# Nanobody substitutions against a molybdopterin synthase sulfur carrier subunit

Target, the molybdopterin synthase sulfur carrier subunit of Streptomyces sp. I6: MIMGTDVQVLYFGILREMYVQAREEHFSLASGATVADLVERIGERHPPFVPIRERIRIAVNEEFAASGHVLSTGDTVALIPRSPEDRTATAS

Starting nanobody, numbered sequentially along the chain: QVQLQESGGGLVQAGGSLRLSCAASERLDRIFTMGWFRQGPGKEREFAAAIYISDGSSYYADSVKGRFTISRDNDKNTVYLQMNSLKPDDTAVYYCAAVTLTDDGSSPYAEMRIYWGQGTQVTVSS

Here is the predicted structure of the unmutated complex.
Amino acid sequence: MIMGTDVQVLYFGILREMYVQAREEHFSLASGATVADLVERIGERHPPFVPIRERIRIAVNEEFAASGHVLSTGDTVALIPRSPEDRTATAS
Amino acid sequence: QVQLQESGGGLVQAGGSLRLSCAASERLDRIFTMGWFRQGPGKEREFAAAIYISDGSSYYADSVKGRFTISRDNDKNTVYLQMNSLKPDDTAVYYCAAVTLTDDGSSPYAEMRIYWGQGTQVTVSS
Repeated sequence: MIMGTDVQVLYFGILREMYVQAREEHFSLASGATVADLVERIGERHPPFVPIRERIRIAVNEEFAASGHVLSTGDTVALIPRSPEDRTATAS
Repeated sequence: QVQLQESGGGLVQAGGSLRLSCAASERLDRIFTMGWFRQGPGKEREFAAAIYISDGSSYYADSVKGRFTISRDNDKNTVYLQMNSLKPDDTAVYYCAAVTLTDDGSSPYAEMRIYWGQGTQVTVSS
């Protein structure tokens, strides 16, 4: 039996309001899928997301994650619009 | 800063049509996305329609698909919402919105900013 990866996606801010008309969705992904793979799947389901995907921070289980992060079944993935404050917070 | 001015609201009988206009204070080619939201009595504001200014592609809430059409006129810096087959449930204040990016889209830290008009009332009588 080939096992997949099932995750819940939460949408916030202007992304939720203007580009994805949903608070949350479920995605079934291939085993070993990464955040980058999920982002691609979201763009396929919601074409309006594609032009803004670079503007979105991604957190997995409340911790920010890189595009190469491997997802696990039961993960909650939050998509949060970036802000200029994120850049200035790197001063340390 | 983008200032938005809506017009074209009013009273219309069910089954009728109305066209809303939204004039922007900036050239449309400096705006990323424009759209329409609506807030009915006792309800939260909800998305209705949006258009990407660069290529004119548009998308709609399920509740208005097939009845509403969003369009743009770059020469007039104006976006339109053509509303056909209106129902009493379409009664709402309709707000124009514009989304800009704080850069040319190359930085992951660029902010999406949204600007709102003051709204125009649409009332659909039964």

All structures and effects below were computed, and none was confirmed by experiment.

## G105->P + Y109->E

In the binder's CDR3, G105 made a backbone hydrogen bond to target R55, and Y109 lay against target D86 and R87. The pair was expected to help, and the variant became the incumbent. P105 only grazed R55 and E109 had no stable contact, but binder M112 gained packing on target Y19 and a backbone hydrogen bond with target R82. Proline may have stiffened the loop, though neither substitution was tested alone.

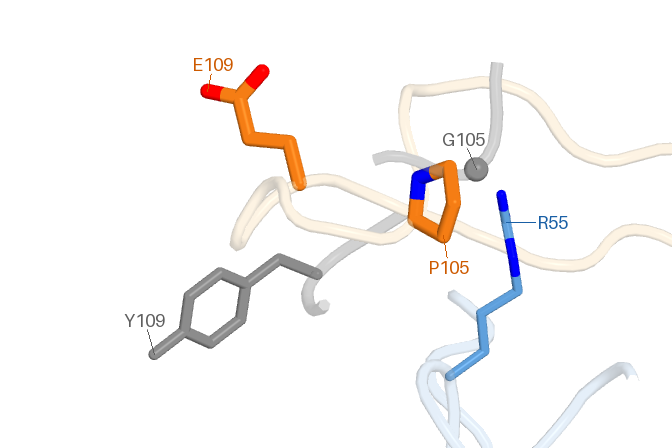
G105->P + Y109->E near target R55, with the old binder laid onto the new pose, old side chains gray, new ones orange and target residues blue. Each close-up shows one of several predicted models, with close polar atoms joined by dashes; the discussion ignores those that don't recur across predictions.

## V99->I

V99 in CDR3 packed against target I14 and M18. Isoleucine was expected to hurt badly. It kept I14 but traded M18 for Y19, and binder Y59 lost its hydrogen bond to the target's M18 backbone. The extra carbon probably crowded a snug hydrophobic contact.

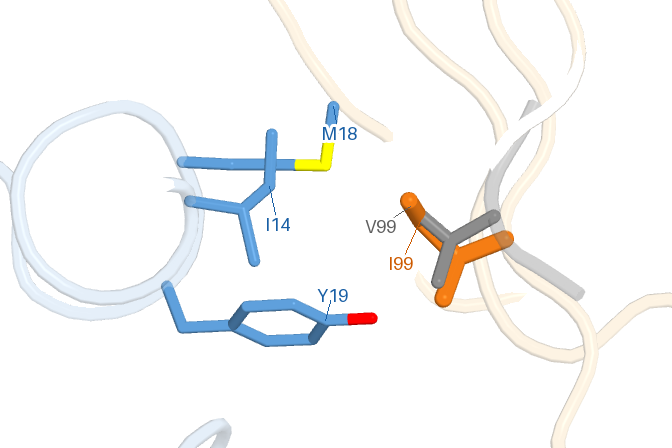
V99->I with target I14, M18 and Y19.

## G35->E + E111->D

G35 in CDR1 just brushed target M18, while E111 in CDR3 rested on target P84. Together the substitutions were expected to hurt severely, and no reliable pose emerged. A charge beside the nonpolar M18 could have been responsible, as could the shorter reach of aspartate.

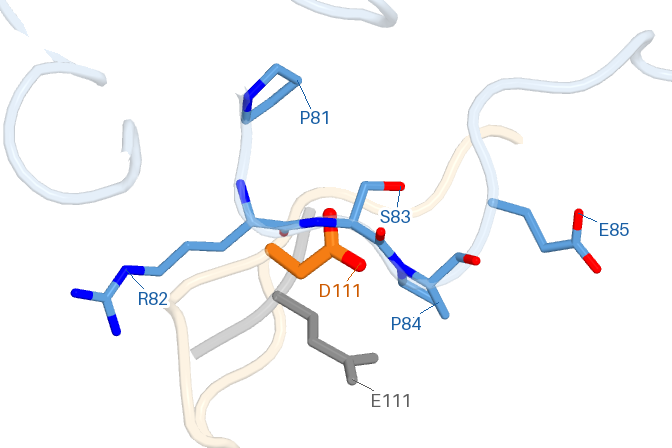
E111->D laid onto the earlier design's pose, with target P81 through E85.

## T33->L

T33 in CDR1 packed on target M18 and Y19 and hydrogen-bonded to Y19. Leucine was expected to hurt greatly, leaving the complex without a credible pose. It was bulkier and had no hydroxyl, so it likely spoiled both the fit and the hydrogen bond.

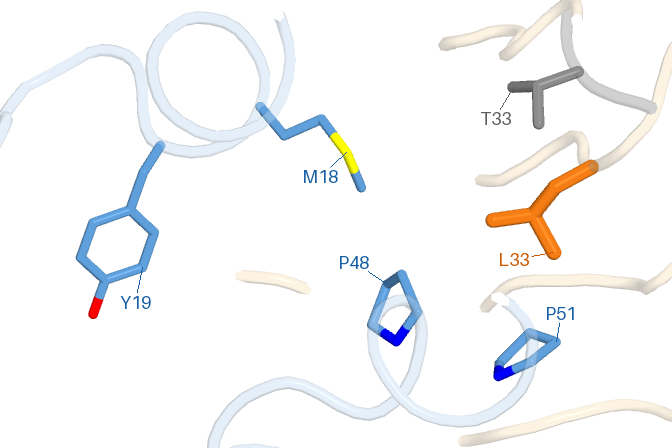
T33->L with target M18, Y19, P48 and P51.

## T33->K + S107->D

The threonine facing target M18 and Y19 was replaced together with CDR3's S107, which had no stable contact in the incumbent. This variant was also expected to hurt badly and could not be placed with confidence. Lysine plausibly shared leucine's size problem, but the aspartate's part was unresolved.

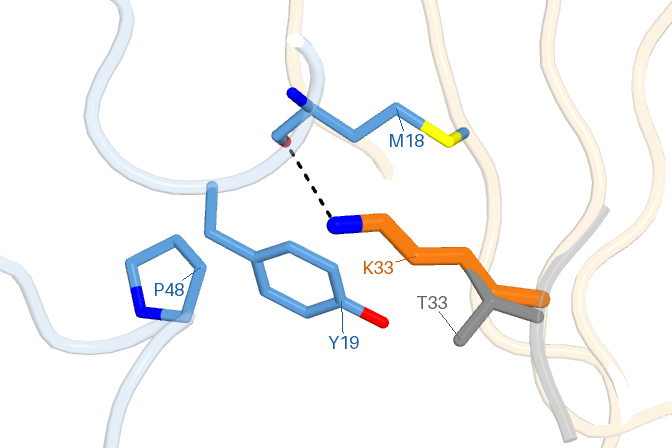
T33->K with target M18, Y19 and P48.

## G35->A

Binder G35, at the edge of contact with target M18, received a methyl group. The substitution was expected to hurt. A35 and binder F47 gained packing on M18, but binder T33 stopped packing on target Y19 and binder Y59 lost its hydrogen bond. Glycine apparently left room that the methionine needed, so filling the gap disturbed neighboring contacts.

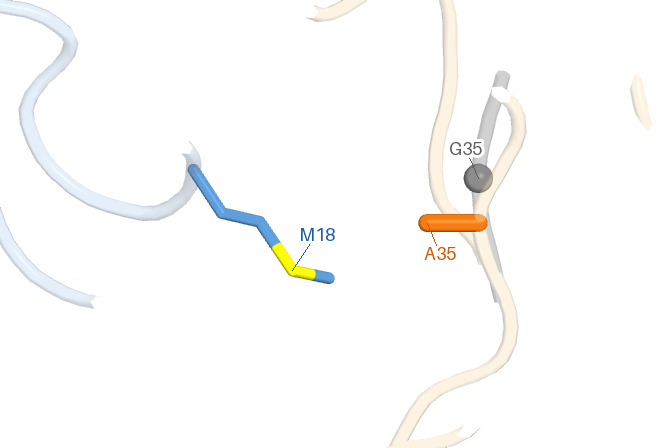
G35->A with target M18.

## Y59->I

Y59 in CDR2 hydrogen-bonded to the backbone of target M18 and packed on target Y19 and P48. Isoleucine was expected to make little difference, and the incumbent stayed. I59 packed on M18, and binder F32, F37 and F47 picked up target Y19, I14 and E17, respectively. Binder Y52 lost its P48 hydrogen bond and P51 contact, and V99 lost M18. New packing seemed to offset the losses, making the Y59 hydrogen bond replaceable.

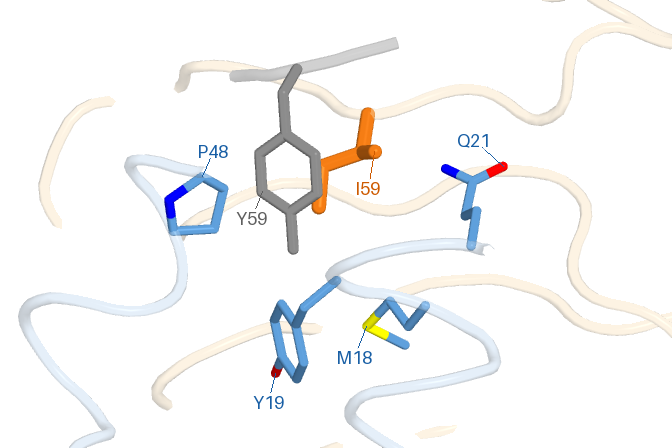
Y59->I with target M18, Y19, Q21 and P48.

## M112->Y

M112 in CDR3 sat among target I14, Y19, I52 and R55, with a backbone hydrogen bond to target R82. Tyrosine was expected to hurt heavily and gave no dependable pose. A rigid ring with a polar tip probably could not fit the largely hydrophobic hollow that flexible methionine filled.

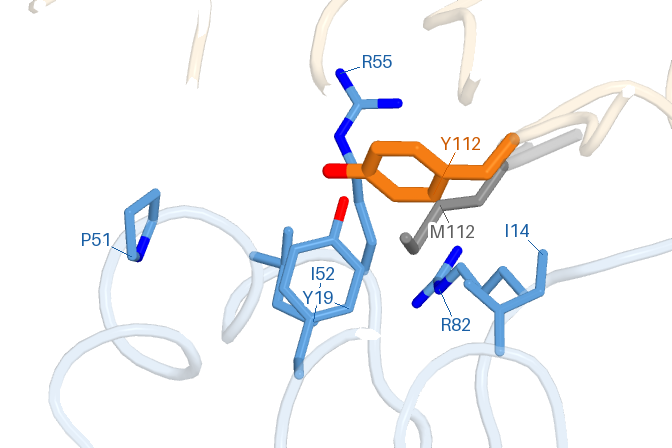
M112->Y laid onto the earlier design's pose, with target I14, Y19, P51, I52, R55 and R82.

## Y59->S + D103->T

Binder Y59 contacted target M18, Y19 and P48, whereas D103 in CDR3 had no lasting partner. The combination was expected to hurt. S59 only skimmed target Q21, and T103 target R55. Binder Y52 moved its hydrogen bond from the P48 backbone to that of M18 and left P51, while binder R45 lost a salt bridge with target E17. Serine may have lacked the nonpolar bulk of tyrosine or isoleucine, though T103 could have contributed.

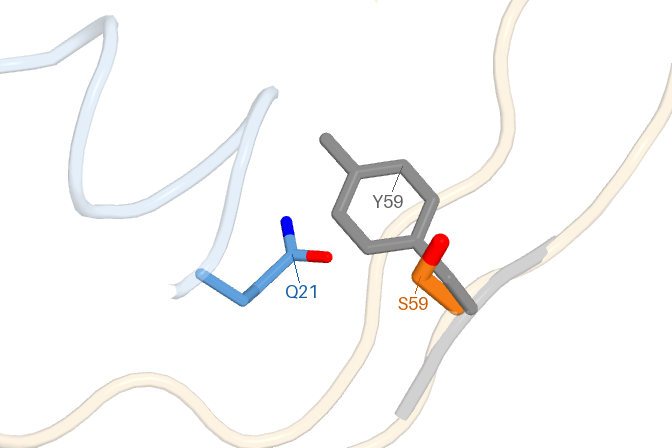
Y59->S near target Q21, with the old binder laid onto the new pose.

## Y59->R

The same binder tyrosine, lying against target Y19 and P48, became arginine. This was expected to hurt. R59 hydrogen-bonded to target H46 and the Y19 backbone, and binder Y52 again left P48's backbone and P51 for a bond to M18. The new polar contacts apparently did not make up for the lost nonpolar packing.

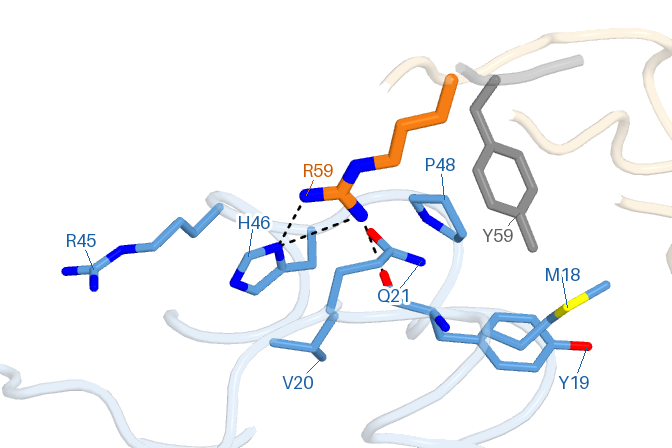
Y59->R with target M18 through Q21, R45, H46 and P48.

## Y52->F

Y52 in CDR2 packed on target Y19, P48 and P51 and hydrogen-bonded to the P48 backbone. Removing its hydroxyl was expected to help, and this variant became the incumbent. F52 kept all three packing contacts. The ring was probably what mattered, since a hydrogen bond does not always repay the cost of taking a hydroxyl out of water.

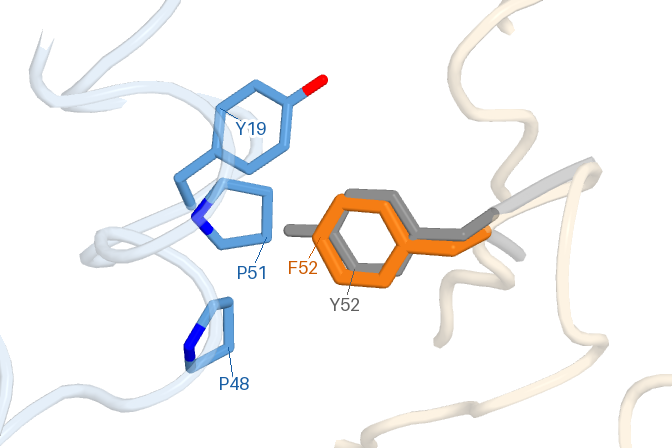
Y52->F with target Y19, P48 and P51.

## T33->M

Binder T33 still packed on target M18 and Y19 and hydrogen-bonded to Y19. Methionine was expected to hurt a great deal. The pose shifted and M33 scarcely reached M18. Binder F37, F47 and F52 lost target E17, Q21 and Y19, respectively, although S107 gained a backbone hydrogen bond to target R55. Even a flexible side chain seemed unsuitable here when it was long and lacked threonine's hydroxyl.

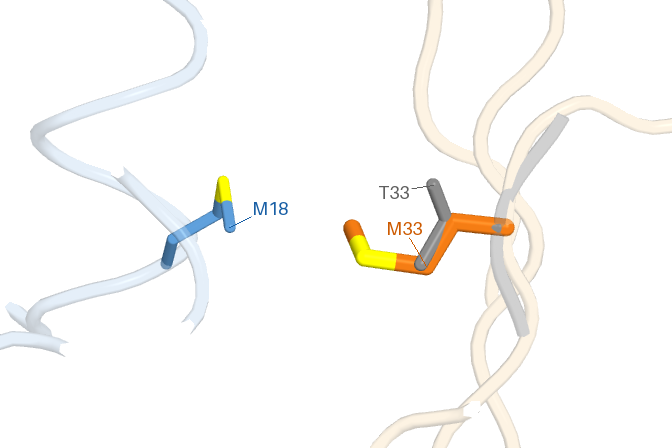
T33->M near target M18, with the old binder laid onto the new pose.

## A97->P + E111->R

At the base of CDR3, A97 lightly touched target M18. Binder E111 by now packed along target R82, S83 and P84 and formed a salt bridge with R87. The pair was expected to hurt sharply, and no convincing pose remained. Arginine could have been repelled by the target's arginines, or proline could have distorted the strand entering the loop.

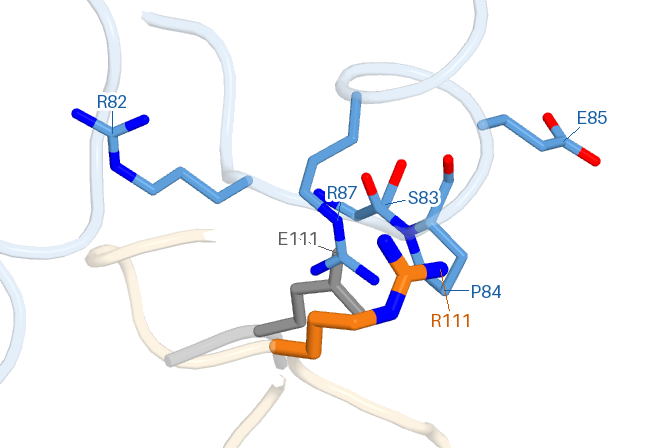
E111->R laid onto the earlier design's pose, with target R82 through E85 and R87.

## Y59->R alongside F52

In the F52 incumbent, binder Y59 hydrogen-bonded to the target's M18 backbone and packed on P48. Arginine was expected to hurt, this time severely. R59 bonded to the Y19 backbone but not to H46. Binder F52 lost target P51 and V99 lost target I14, despite new packing by F32, F37 and F47. The larger penalty may have arisen because F52, unlike tyrosine, could not form a substitute bond to M18.

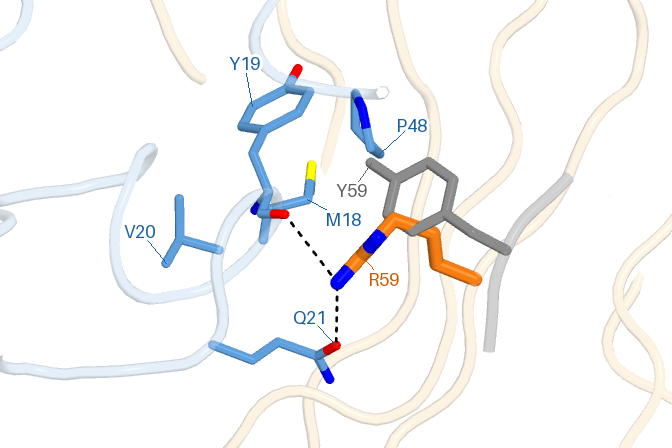
Y59->R with target M18 through Q21 and P48.

## E109->K

E109 in CDR3 formed a salt bridge with target R82 in the incumbent. Reversing its charge was expected to be about neutral, so glutamate stayed. K109 had no stable contact, suggesting that the bridge was exposed to solvent and worth little.

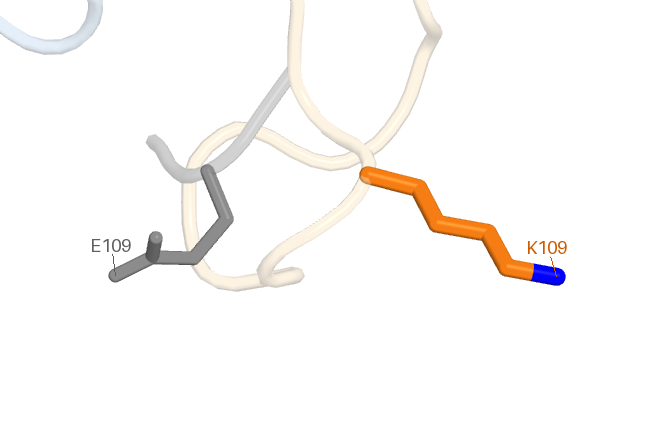
E109->K, with the old binder laid onto the new pose and no target residue close enough to draw.

## F52->Y + P108->S

Binder F52 packed on target Y19, P48 and P51, and P108 in CDR3 grazed target E54, R55 and R82. The two substitutions were expected to hurt. Y52 kept the packing and restored the P48 hydrogen bond, while S108 had no steady partner. This agreed with the earlier preference for phenylalanine, although losing the proline may also have mattered.

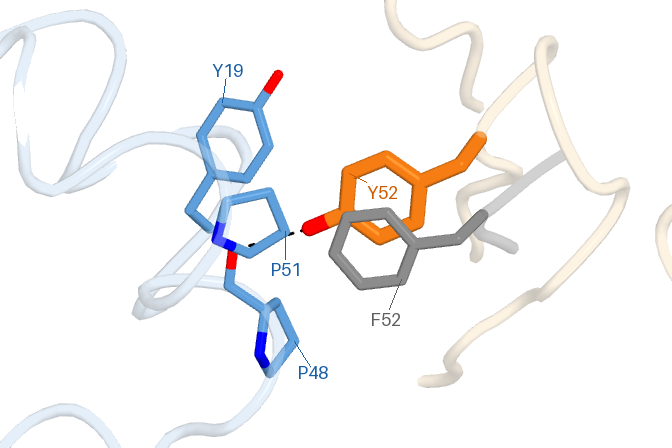
F52->Y with target Y19, P48 and P51.

## D103->S + P108->L

In CDR3, D103 had no persistent contact and P108 only brushed target E54, R55 and R82. Replacing both was expected neither to help nor to hurt appreciably, and the incumbent was kept. Neither new residue engaged the target, so both positions appeared peripheral.

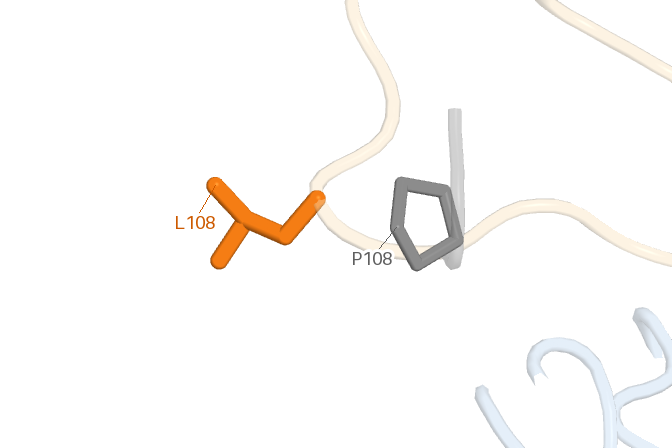
P108->L, with the old binder laid onto the new pose and no target residue close enough to draw.

## F32->L + I114->M

F32 in CDR1 packed on target P51 and I52, and I114 in CDR3 on target I14. The pair was expected to help and became the incumbent. L32 only grazed Y19 and I52, while M114 kept I14 and reached E17. Binder M112 traded target Y19 and I52 for P81, Y59 regained packing on target Y19, and S107 made a backbone hydrogen bond to target R55. Methionine's reach or the room freed by leucine may have let CDR3 settle, but their effects were not separated.

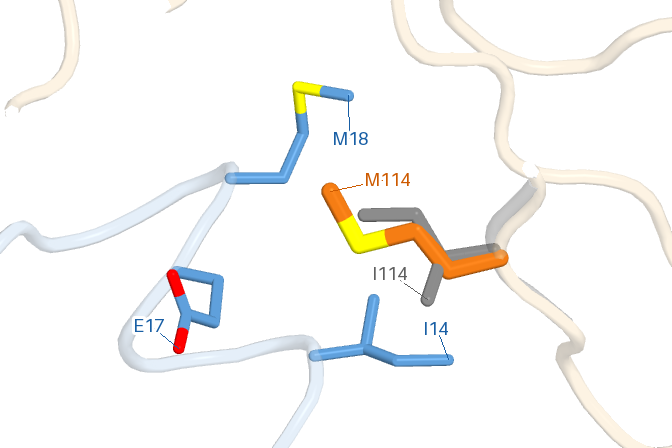
I114->M with target I14, E17 and M18.

## What the target wants from a binder

The best design carried F32->L + Y52->F + G105->P + Y109->E + I114->M. It had a confidently modelled interface and was predicted to be a large improvement on the start.

Final nanobody: QVQLQESGGGLVQAGGSLRLSCAASERLDRILTMGWFRQGPGKEREFAAAIFISDGSSYYADSVKGRFTISRDNDKNTVYLQMNSLKPDDTAVYYCAAVTLTDDPSSPEAEMRMYWGQGTQVTVSS

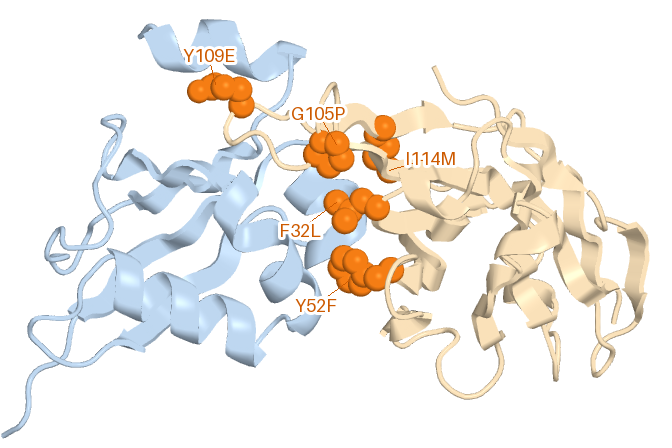
The final complex, with the target pale blue, the binder pale orange and side chains that differ from the start as orange spheres.

The predictions favored closely fitted, mostly nonpolar side chains around target I14, M18 and Y19. On the binder, that meant a small hydrogen-bonding threonine at 33, glycine at 35, valine at 99 and flexible methionine at 112, with framework F37 and F47 covering target E17, M18 and Q21. Target P48 and P51 were best met by phenylalanine at 52, while position 59 suited tyrosine and tolerated isoleucine.

Along the target's basic edge, the favored design bound R55 through the backbone of P105 and S107, and R87 through E111, whose replacements were tested only in pairs. P105 with E109, and L32 with M114, were likewise supported only as pairs. Binder positions 103, 108 and 109 looked permissive.

The predictions argued against added bulk at 33, 35, 99 and 112, against arginine and probably serine at 59, and against choosing a residue merely because it offered another hydrogen bond.